The target is an ArsR-type helix-turn-helix protein from Entotheonella. Its site spans helical residues, many of them nonpolar, a neighboring strand and a short loop. The binder is a nanobody, with binding loops CDR1, CDR2 and CDR3.

Target sequence: MKPIVDLIETETLPRYSDAFKALGHPARLQIFFFLVTKGAEGGNVSEIKAHVGIPDSTLSHHLETLRHAQLLHSDKQQQWIYYRVNVEMTNDLVRLLTACC

Starting nanobody: QVQLQESGGGLVQAGGSLRLSCAASGSISRIVNIGWYRQAPGKEREFVAGIFLGHLPLYADSVKGRFTISRDNDTVYLQMNSLKPEDTAVYYCAADVPPEGSRYDLKRYWGQGTQVTVSS

Co-folded model of the target and the binder:
Amino acid sequence: MKPIVDLIETETLPRYSDAFKALGHPARLQIFFFLVTKGAEGGNVSEIKAHVGIPDSTLSHHLETLRHAQLLHSDKQQQWIYYRVNVEMTNDLVRLLTACC
Amino acid sequence: QVQLQESGGGLVQAGGSLRLSCAASGSISRIVNIGWYRQAPGKEREFVAGIFLGHLPLYADSVKGRFTISRDNDTVYLQMNSLKPEDTAVYYCAADVPPEGSRYDLKRYWGQGTQVTVSS
Repeated sequence: MKPIVDLIETETLPRYSDAFKALGHPARLQIFFFLVTKGAEGGNVSEIKAHVGIPDSTLSHHLETLRHAQLLHSDKQQQWIYYRVNVEMTNDLVRLLTACC
Repeated sequence: QVQLQESGGGLVQAGGSLRLSCAASGSISRIVNIGWYRQAPGKEREFVAGIFLGHLPLYADSVKGRFTISRDNDTVYLQMNSLKPEDTAVYYCAADVPPEGSRYDLKRYWGQGTQVTVSS
């Protein structure tokens, strides 16, 4: 486990802060953990909407917020966009939160 | 590559128990996610339980409190208790592994599946 001082370097702290801010919303937490269970396959907007049950207009905003905070990656396949969890960023956040233990 | 071999499926009466095993071989140290999905006839494959991001157990709401996932090195187990006829499905093991040299991508590998049948 990395020492806590290495995880809280000046250049990385804003990136982690943005990620926590993005996760600090019930809908975005639901989206994020749904996509965790999708793993490598990821999920398109239709699948996410069916699971989370929020309006399309707000779903697009939530997905972009998560992507901008580097919690999700996205791919285009034809006319569909698929979202997947950024495993590296997610593991960094877990290491940060557990560094004291 | 990762190769996955499921075992432990079978026929059981409602209220009974089964323990599924998923033996992984190949590049197992690089597995990021590994878990169980199921597909009943005429339905889409659905998530059941898995160990994600190297250490995080997650469960579908429909199985919480009845199923327990665990991992022992190269083998993942699904203990299924208080089985219901609705649990009848083919159960598949899946694992996600980053390709060589990839920083952001994962590739998913599937087992062949094992049938679980719960009679009333």

Every structure and shift in binding here is computed, not measured. Numbering is sequential along each chain, not an antibody scheme. Changes are always in the binder, and each variant is built on and compared with the baseline, the best design so far.

## Variant 1

In which direction do Phe52→Leu, Tyr104→Val and Asp105→Gly shift affinity?

Result: Downward; predicted affinity drops sharply. In the baseline, CDR2's Phe52 rests on target Val36 and Thr37, while in CDR3 Tyr104 meets target His73 and Asp105 forms a salt bridge with target Arg84. The variant has no reliable pose, and the three effects cannot be separated here.

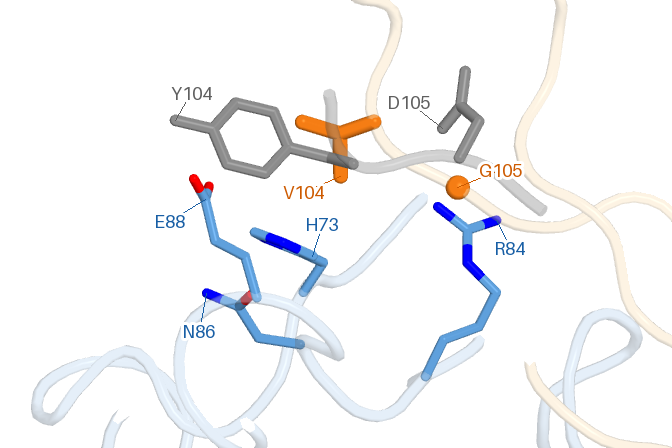
Tyr104→Val and Asp105→Gly laid onto the baseline pose near target His73 and Arg84, with old side chains gray, new ones orange and target residues blue. Here and below, any dashes link polar atoms that lie close in one sampled model; the description keeps to bonds found in a majority of the models.

## Variant 2

Would Phe52→Leu alone be a gain or a loss?

Result: A large predicted loss. This change is enough to leave the binder without a dependable pose. Leucine is still hydrophobic, so target Val36 and Thr37 probably favor the broad, flat face of a ring.

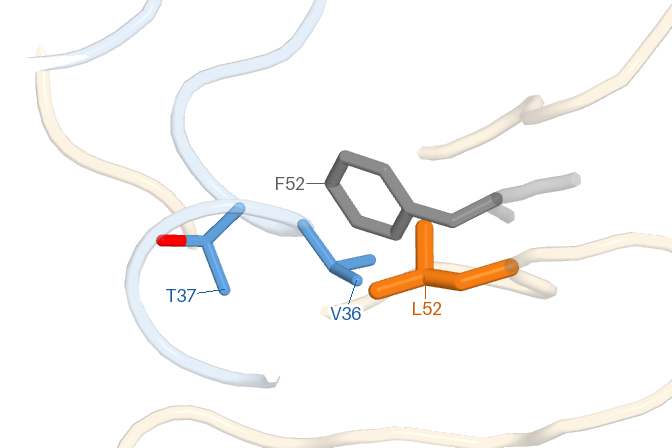
Phe52→Leu beside target Val36 and Thr37.

## Variant 3

Does binding get worse or better with Leu53→Phe?

Result: Better, by prediction. In CDR2, Leu53 reaches target Val87 and Thr90. Phenylalanine keeps both and adds target Val36, Val85 and Asn91, suggesting that it fills this largely nonpolar patch more fully. Binder Leu56 also gains target Phe33, and binder Leu106 gains target Val87. This becomes the baseline.

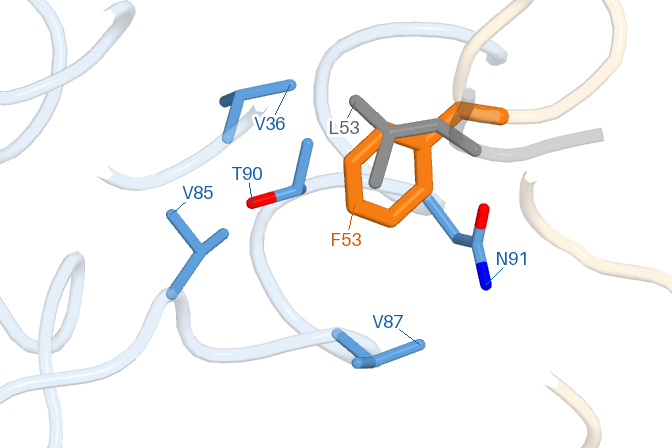
Leu53→Phe among target Val36, Val85, Val87, Thr90 and Asn91.

## Variant 4

Do Phe52→Trp and Phe53→Ile render the binder less effective?

Result: Yes, far less effective in the prediction. The two baseline rings cover the target from Val36 and Thr37 across to Asn91, whereas the variant finds no convincing placement. Tryptophan may be too bulky, or branched isoleucine a poor substitute for a ring.

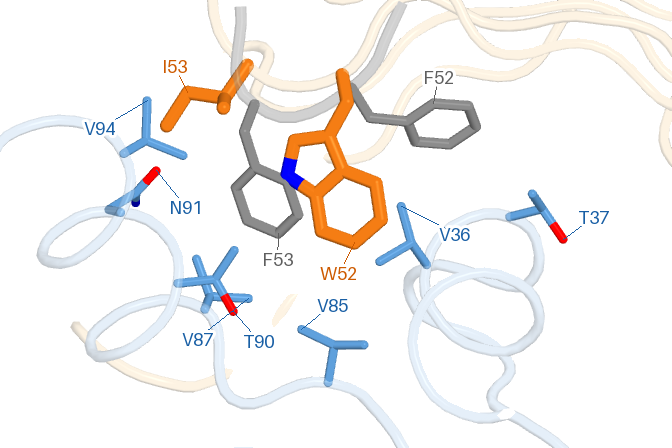
Phe52→Trp and Phe53→Ile laid onto the baseline pose near target Val36, Thr37 and Val87.

## Variant 5

Which way does affinity move with Phe53→Tyr, His55→Arg and Arg108→Thr?

Result: Steeply downward, as modelled. Tyr53 keeps the ring's contacts except target Val85, and CDR2 position 55 trades target Val94 for Thr98. In CDR3, Thr108 gives up arginine's contact with target Glu41 and only grazes Ala40. Losing a positive charge beside that glutamate may matter, though no change is isolated.

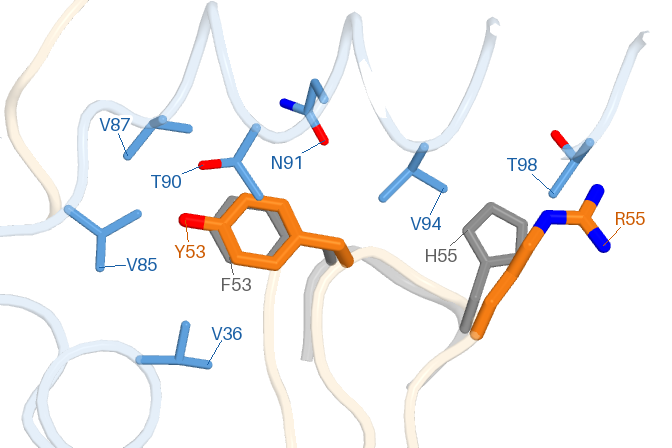
Phe53→Tyr and His55→Arg near target Val87, Thr90, Val94 and Thr98.

## Variant 6

Would Arg103→Gln be a gain or a loss?

Result: Neither; predicted binding is about the same. CDR3's Arg103 forms a salt bridge with target Glu88, which neutral glutamine merely brushes. The bridge seems dispensable, although a new hydrogen bond from binder Trp110 to target Glu41 may compensate. The baseline keeps arginine.

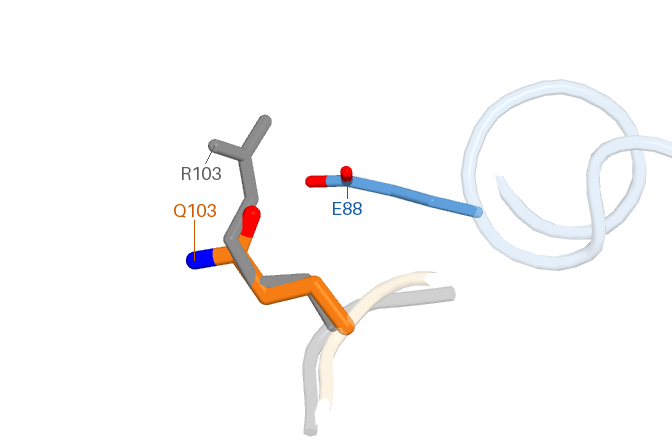
Arg103→Gln beside target Glu88.

## Variant 7

Is binding worse or better with Asn33→Met and Arg108→Ile?

Result: Much worse, the prediction says. CDR1's Asn33 only skims target Gly39, while Arg108 lies against target Glu41. With both made hydrophobic, no trustworthy pose emerges. Isoleucine cannot complement the acidic loop, but methionine may share the blame.

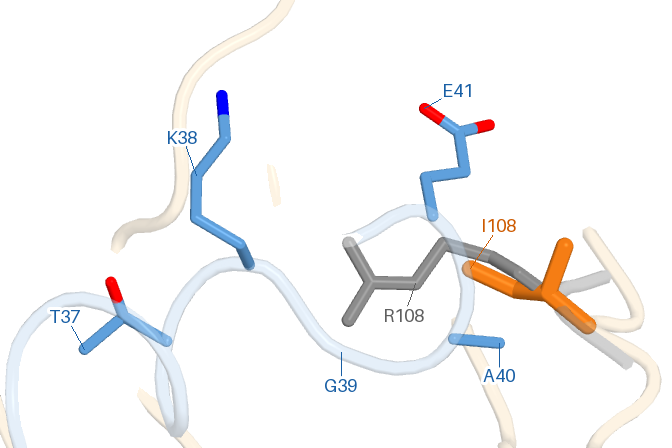
Arg108→Ile beside the target stretch from Thr37 to Glu41.

## Variant 8

Do Leu58→Ala and Arg108→Asn make the binder less effective?

Result: Yes, much less so by prediction, and the pose becomes uncertain. CDR2's Leu58 sits against target Phe33 and Val36, and alanine offers far less nonpolar surface. Asparagine lacks arginine's reach and charge beside target Glu41. Either loss could be responsible.

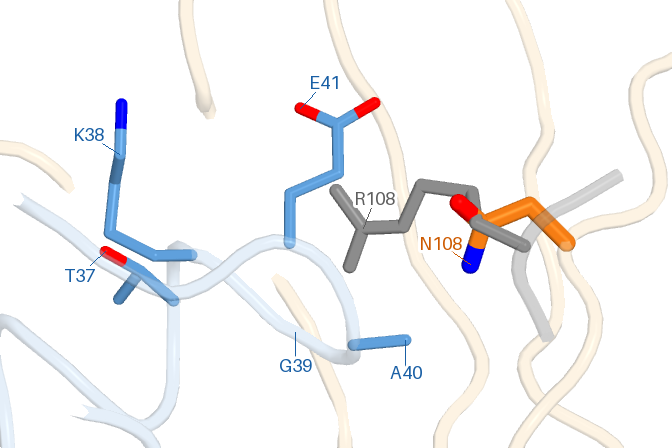
Arg108→Asn near target Gly39, Ala40 and Glu41.

## Variant 9

In which direction do Val32→Leu, His55→Arg and Pro57→Ile shift affinity?

Result: Upward; predicted affinity rises. Arg55 keeps histidine's contact with target Val94 and extends to target Thr98, packing against it and forming a hydrogen bond. CDR1's Leu32 grazes target Asn91 as well as Val87, while CDR2 position 57 has no lasting contact either way. Binder Trp110 gains a hydrogen bond to target Glu41.

Arginine's reach is a plausible contributor, but it also appears in variant 5, and no change is tested alone. All three enter the baseline.

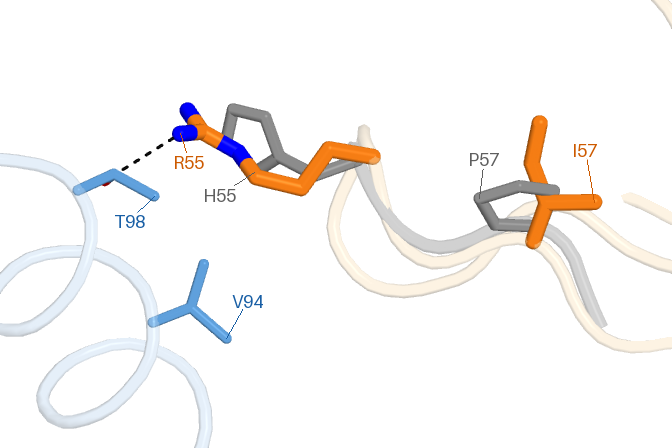
His55→Arg and Pro57→Ile, with target Val94 and Thr98.

## Variant 10

Would Phe52→Tyr with Arg55→Met be a gain or a loss?

Result: Neither one, as computed. Tyrosine keeps the ring on target Val36 and Thr37. Methionine still spans target Val94 and Thr98 without the hydrogen bond, so length may matter more than charge here. Binder Arg108 gains a hydrogen bond to the target's Thr37 backbone, and effects could be cancelling. The baseline stands.

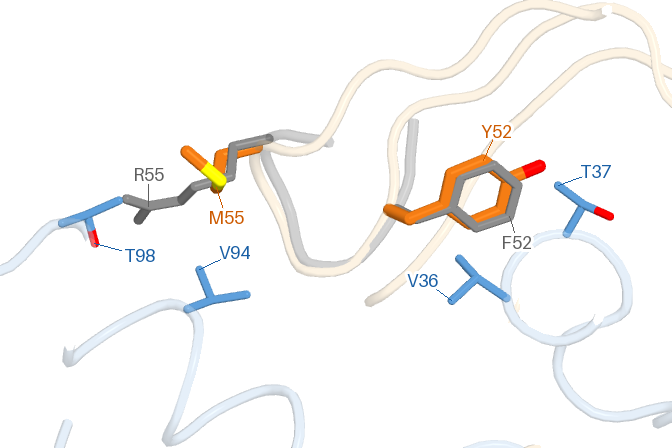
Phe52→Tyr and Arg55→Met with target Val36, Thr37, Val94 and Thr98.

## Variant 11

Does binding get worse or better with Gly54→Arg?

Result: Neither, according to the prediction. This CDR2 position makes no persistent target contact as glycine or arginine, so the long side chain presumably lies in solvent. Binder Leu58 loses target Val36 at no evident cost. The baseline keeps glycine.

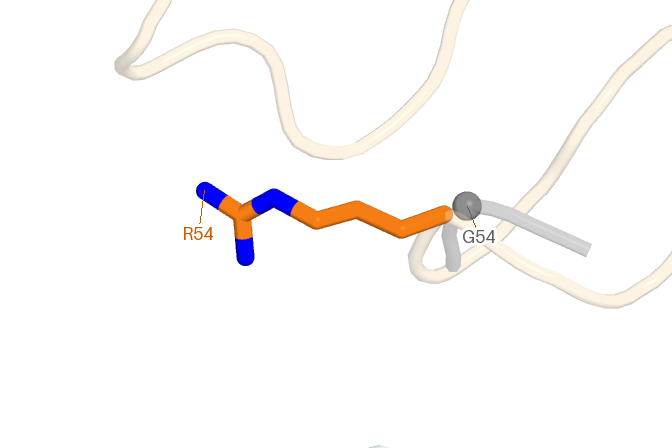
Gly54→Arg, with no target residue close enough to draw.

## Variant 12

Do Phe53→His and Arg108→Asp render the binder less effective?

Result: Yes, predicted binding is far weaker, with no settled pose. Histidine brings a smaller, polar ring to the patch around target Val36 and Val87. Aspartate puts a negative charge where arginine meets the likewise negative target Glu41. Both are plausible causes.

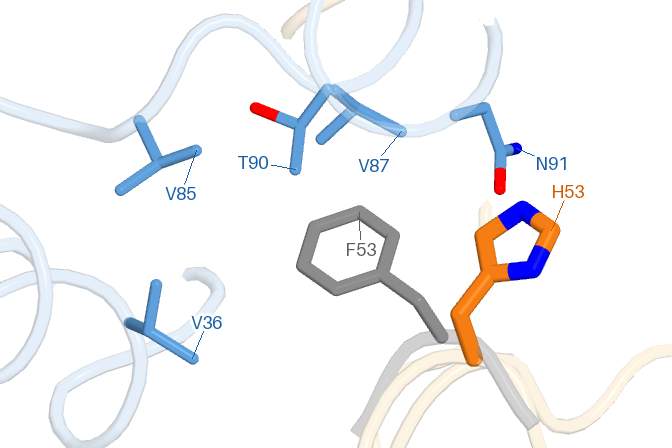
Phe53→His laid onto the baseline pose near target Val36, Val87 and Thr90.

## Variant 13

Which way do Phe53→Lys, Asp96→Ser and Tyr104→Trp move affinity?

Result: Downward, with a large predicted drop and no credible pose. Lysine introduces a charge where Phe53 covers target valines, probably a poor match. CDR3's Asp96, which rests on target Gly39, is shortened, and Tyr104 has no regular target contact in this baseline. Their separate effects are unknown.

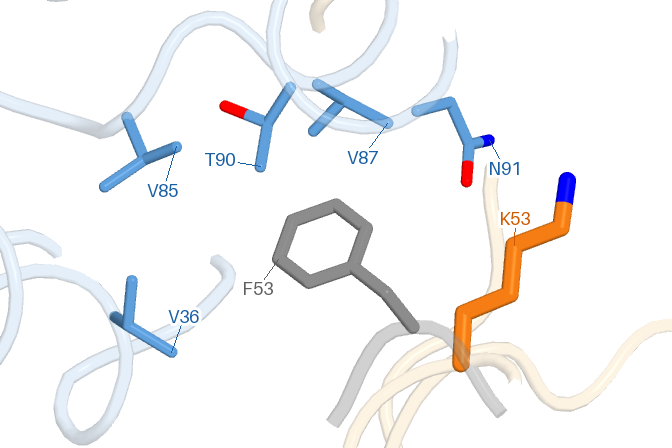
Phe53→Lys laid onto the baseline pose near target Val36, Val87 and Thr90.

## Variant 14

Would Phe52→Arg be a gain or a loss?

Result: A predicted loss. The binder adopts a different pose, in which Arg52 leaves target Val36 and Thr37, hydrogen-bonds to the target's Glu41 backbone and leans on target Tyr82. These contacts apparently do not make up for the ring's fit.

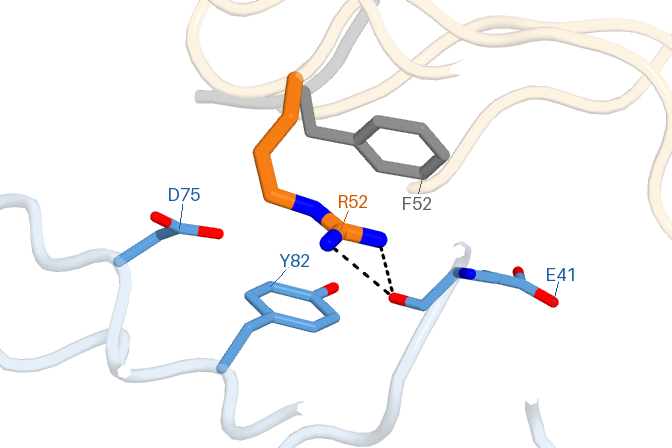
Phe52→Arg near target Glu41, Asp75 and Tyr82, with the old binder laid onto the new pose.

## Variant 15

Is binding worse or better with Pro98→Ile and Pro99→Ile?

Result: Better, as modelled. Neither CDR3 position holds a target contact before or after, so direct packing does not explain it. Removing two rigid prolines may let the loop settle differently: binder Tyr104 now meets target Val87, and binder Arg108 hydrogen-bonds to the target's Thr37 backbone. The salt bridge from binder Arg103 to target Glu88 disappears. Both changes join the baseline.

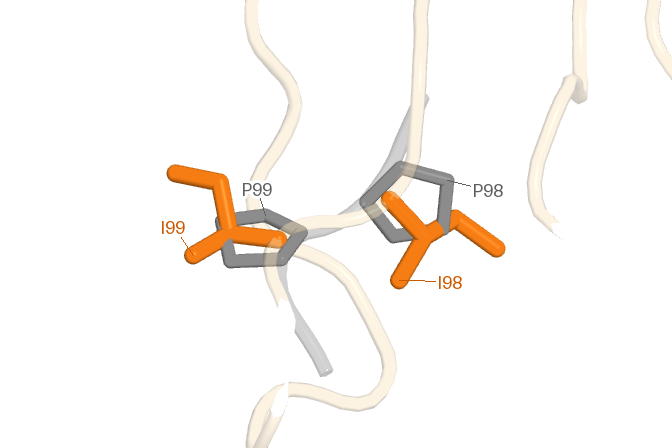
Pro98→Ile and Pro99→Ile, with no target residue close enough to draw.

## Variant 16

Do Arg55→Tyr, Leu56→Tyr and Tyr104→Ile make the binder less effective?

Result: Yes, far less effective by prediction. Position 55 loses its hydrogen bond to target Thr98, position 56 leaves target Phe33, and both new tyrosines only brush target Val94. Ile104 gives up the ring's contacts with target Val87 and Glu88. With packing reduced in both loops, no single cause stands out.

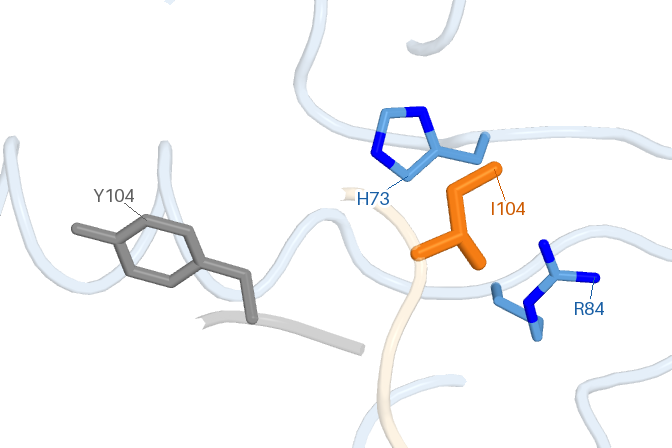
Tyr104→Ile near target His73 and Arg84, with the old binder laid onto the new pose.

## Variant 17

In which direction do Tyr104→Val and Arg108→Leu shift affinity?

Result: Downward; predicted affinity falls a long way. Val104 loses target Val87 and scarcely reaches Glu88. Leu108 still touches target Glu41, but its side chain cannot hydrogen-bond to the target's Thr37 backbone. Binder Trp110 also loses target Glu41. Both replacements seem too short or too nonpolar to sustain this network.

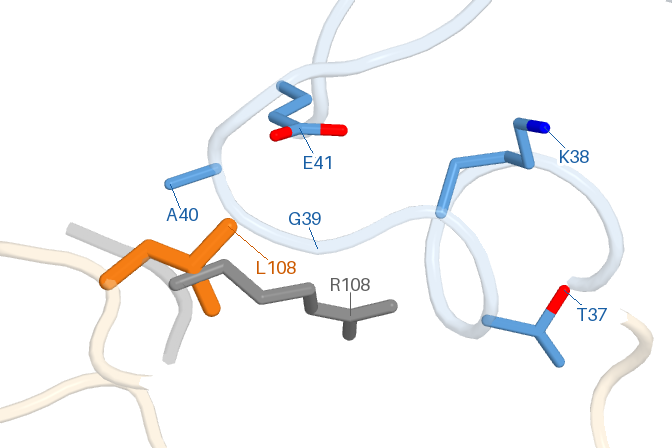
Arg108→Leu near target Thr37, Ala40 and Glu41.

## The best design

Variant 15 is the best overall, with far stronger predicted binding than the start and a confidently modelled interface. It carries Val32→Leu, Leu53→Phe, His55→Arg, Pro57→Ile, Pro98→Ile and Pro99→Ile.

Final sequence: QVQLQESGGGLVQAGGSLRLSCAASGSISRILNIGWYRQAPGKEREFVAGIFFGRLILYADSVKGRFTISRDNDTVYLQMNSLKPEDTAVYYCAADVIIEGSRYDLKRYWGQGTQVTVSS

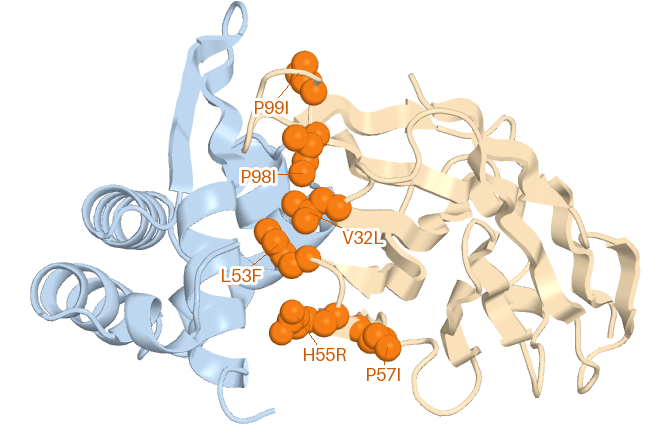
The final complex, with the target pale blue, the binder pale orange and side chains that differ from the start as orange spheres.

## What does this target want?

The predictions favor aromatic rings in CDR2: phenylalanine or perhaps tyrosine at 52 on target Val36 and Thr37, and phenylalanine at 53 on target Val87, Thr90 and Asn91. These positions have the clearest evidence, from single changes. A long, flexible side chain at 55 suits target Val94 and Thr98, while binder Leu56 and Leu58 cover target Phe33.

In CDR3, the predictions favor isoleucines over the prolines at 98 and 99, and keeping Tyr104 and Arg108. Every variant replacing either of the latter fares much worse, though always alongside other changes. Binder Asp96, Leu106 and Trp110 help hold the target's Gly39–Glu41 loop, and framework Tyr37 and Phe47 meet target Thr37.

The modelling argues against leucine or arginine at 52 and, less directly, against polar or charged residues at 53 and shorter, uncharged or acidic ones at 108. Positions 54 and 103 each tolerate the one substitution tried.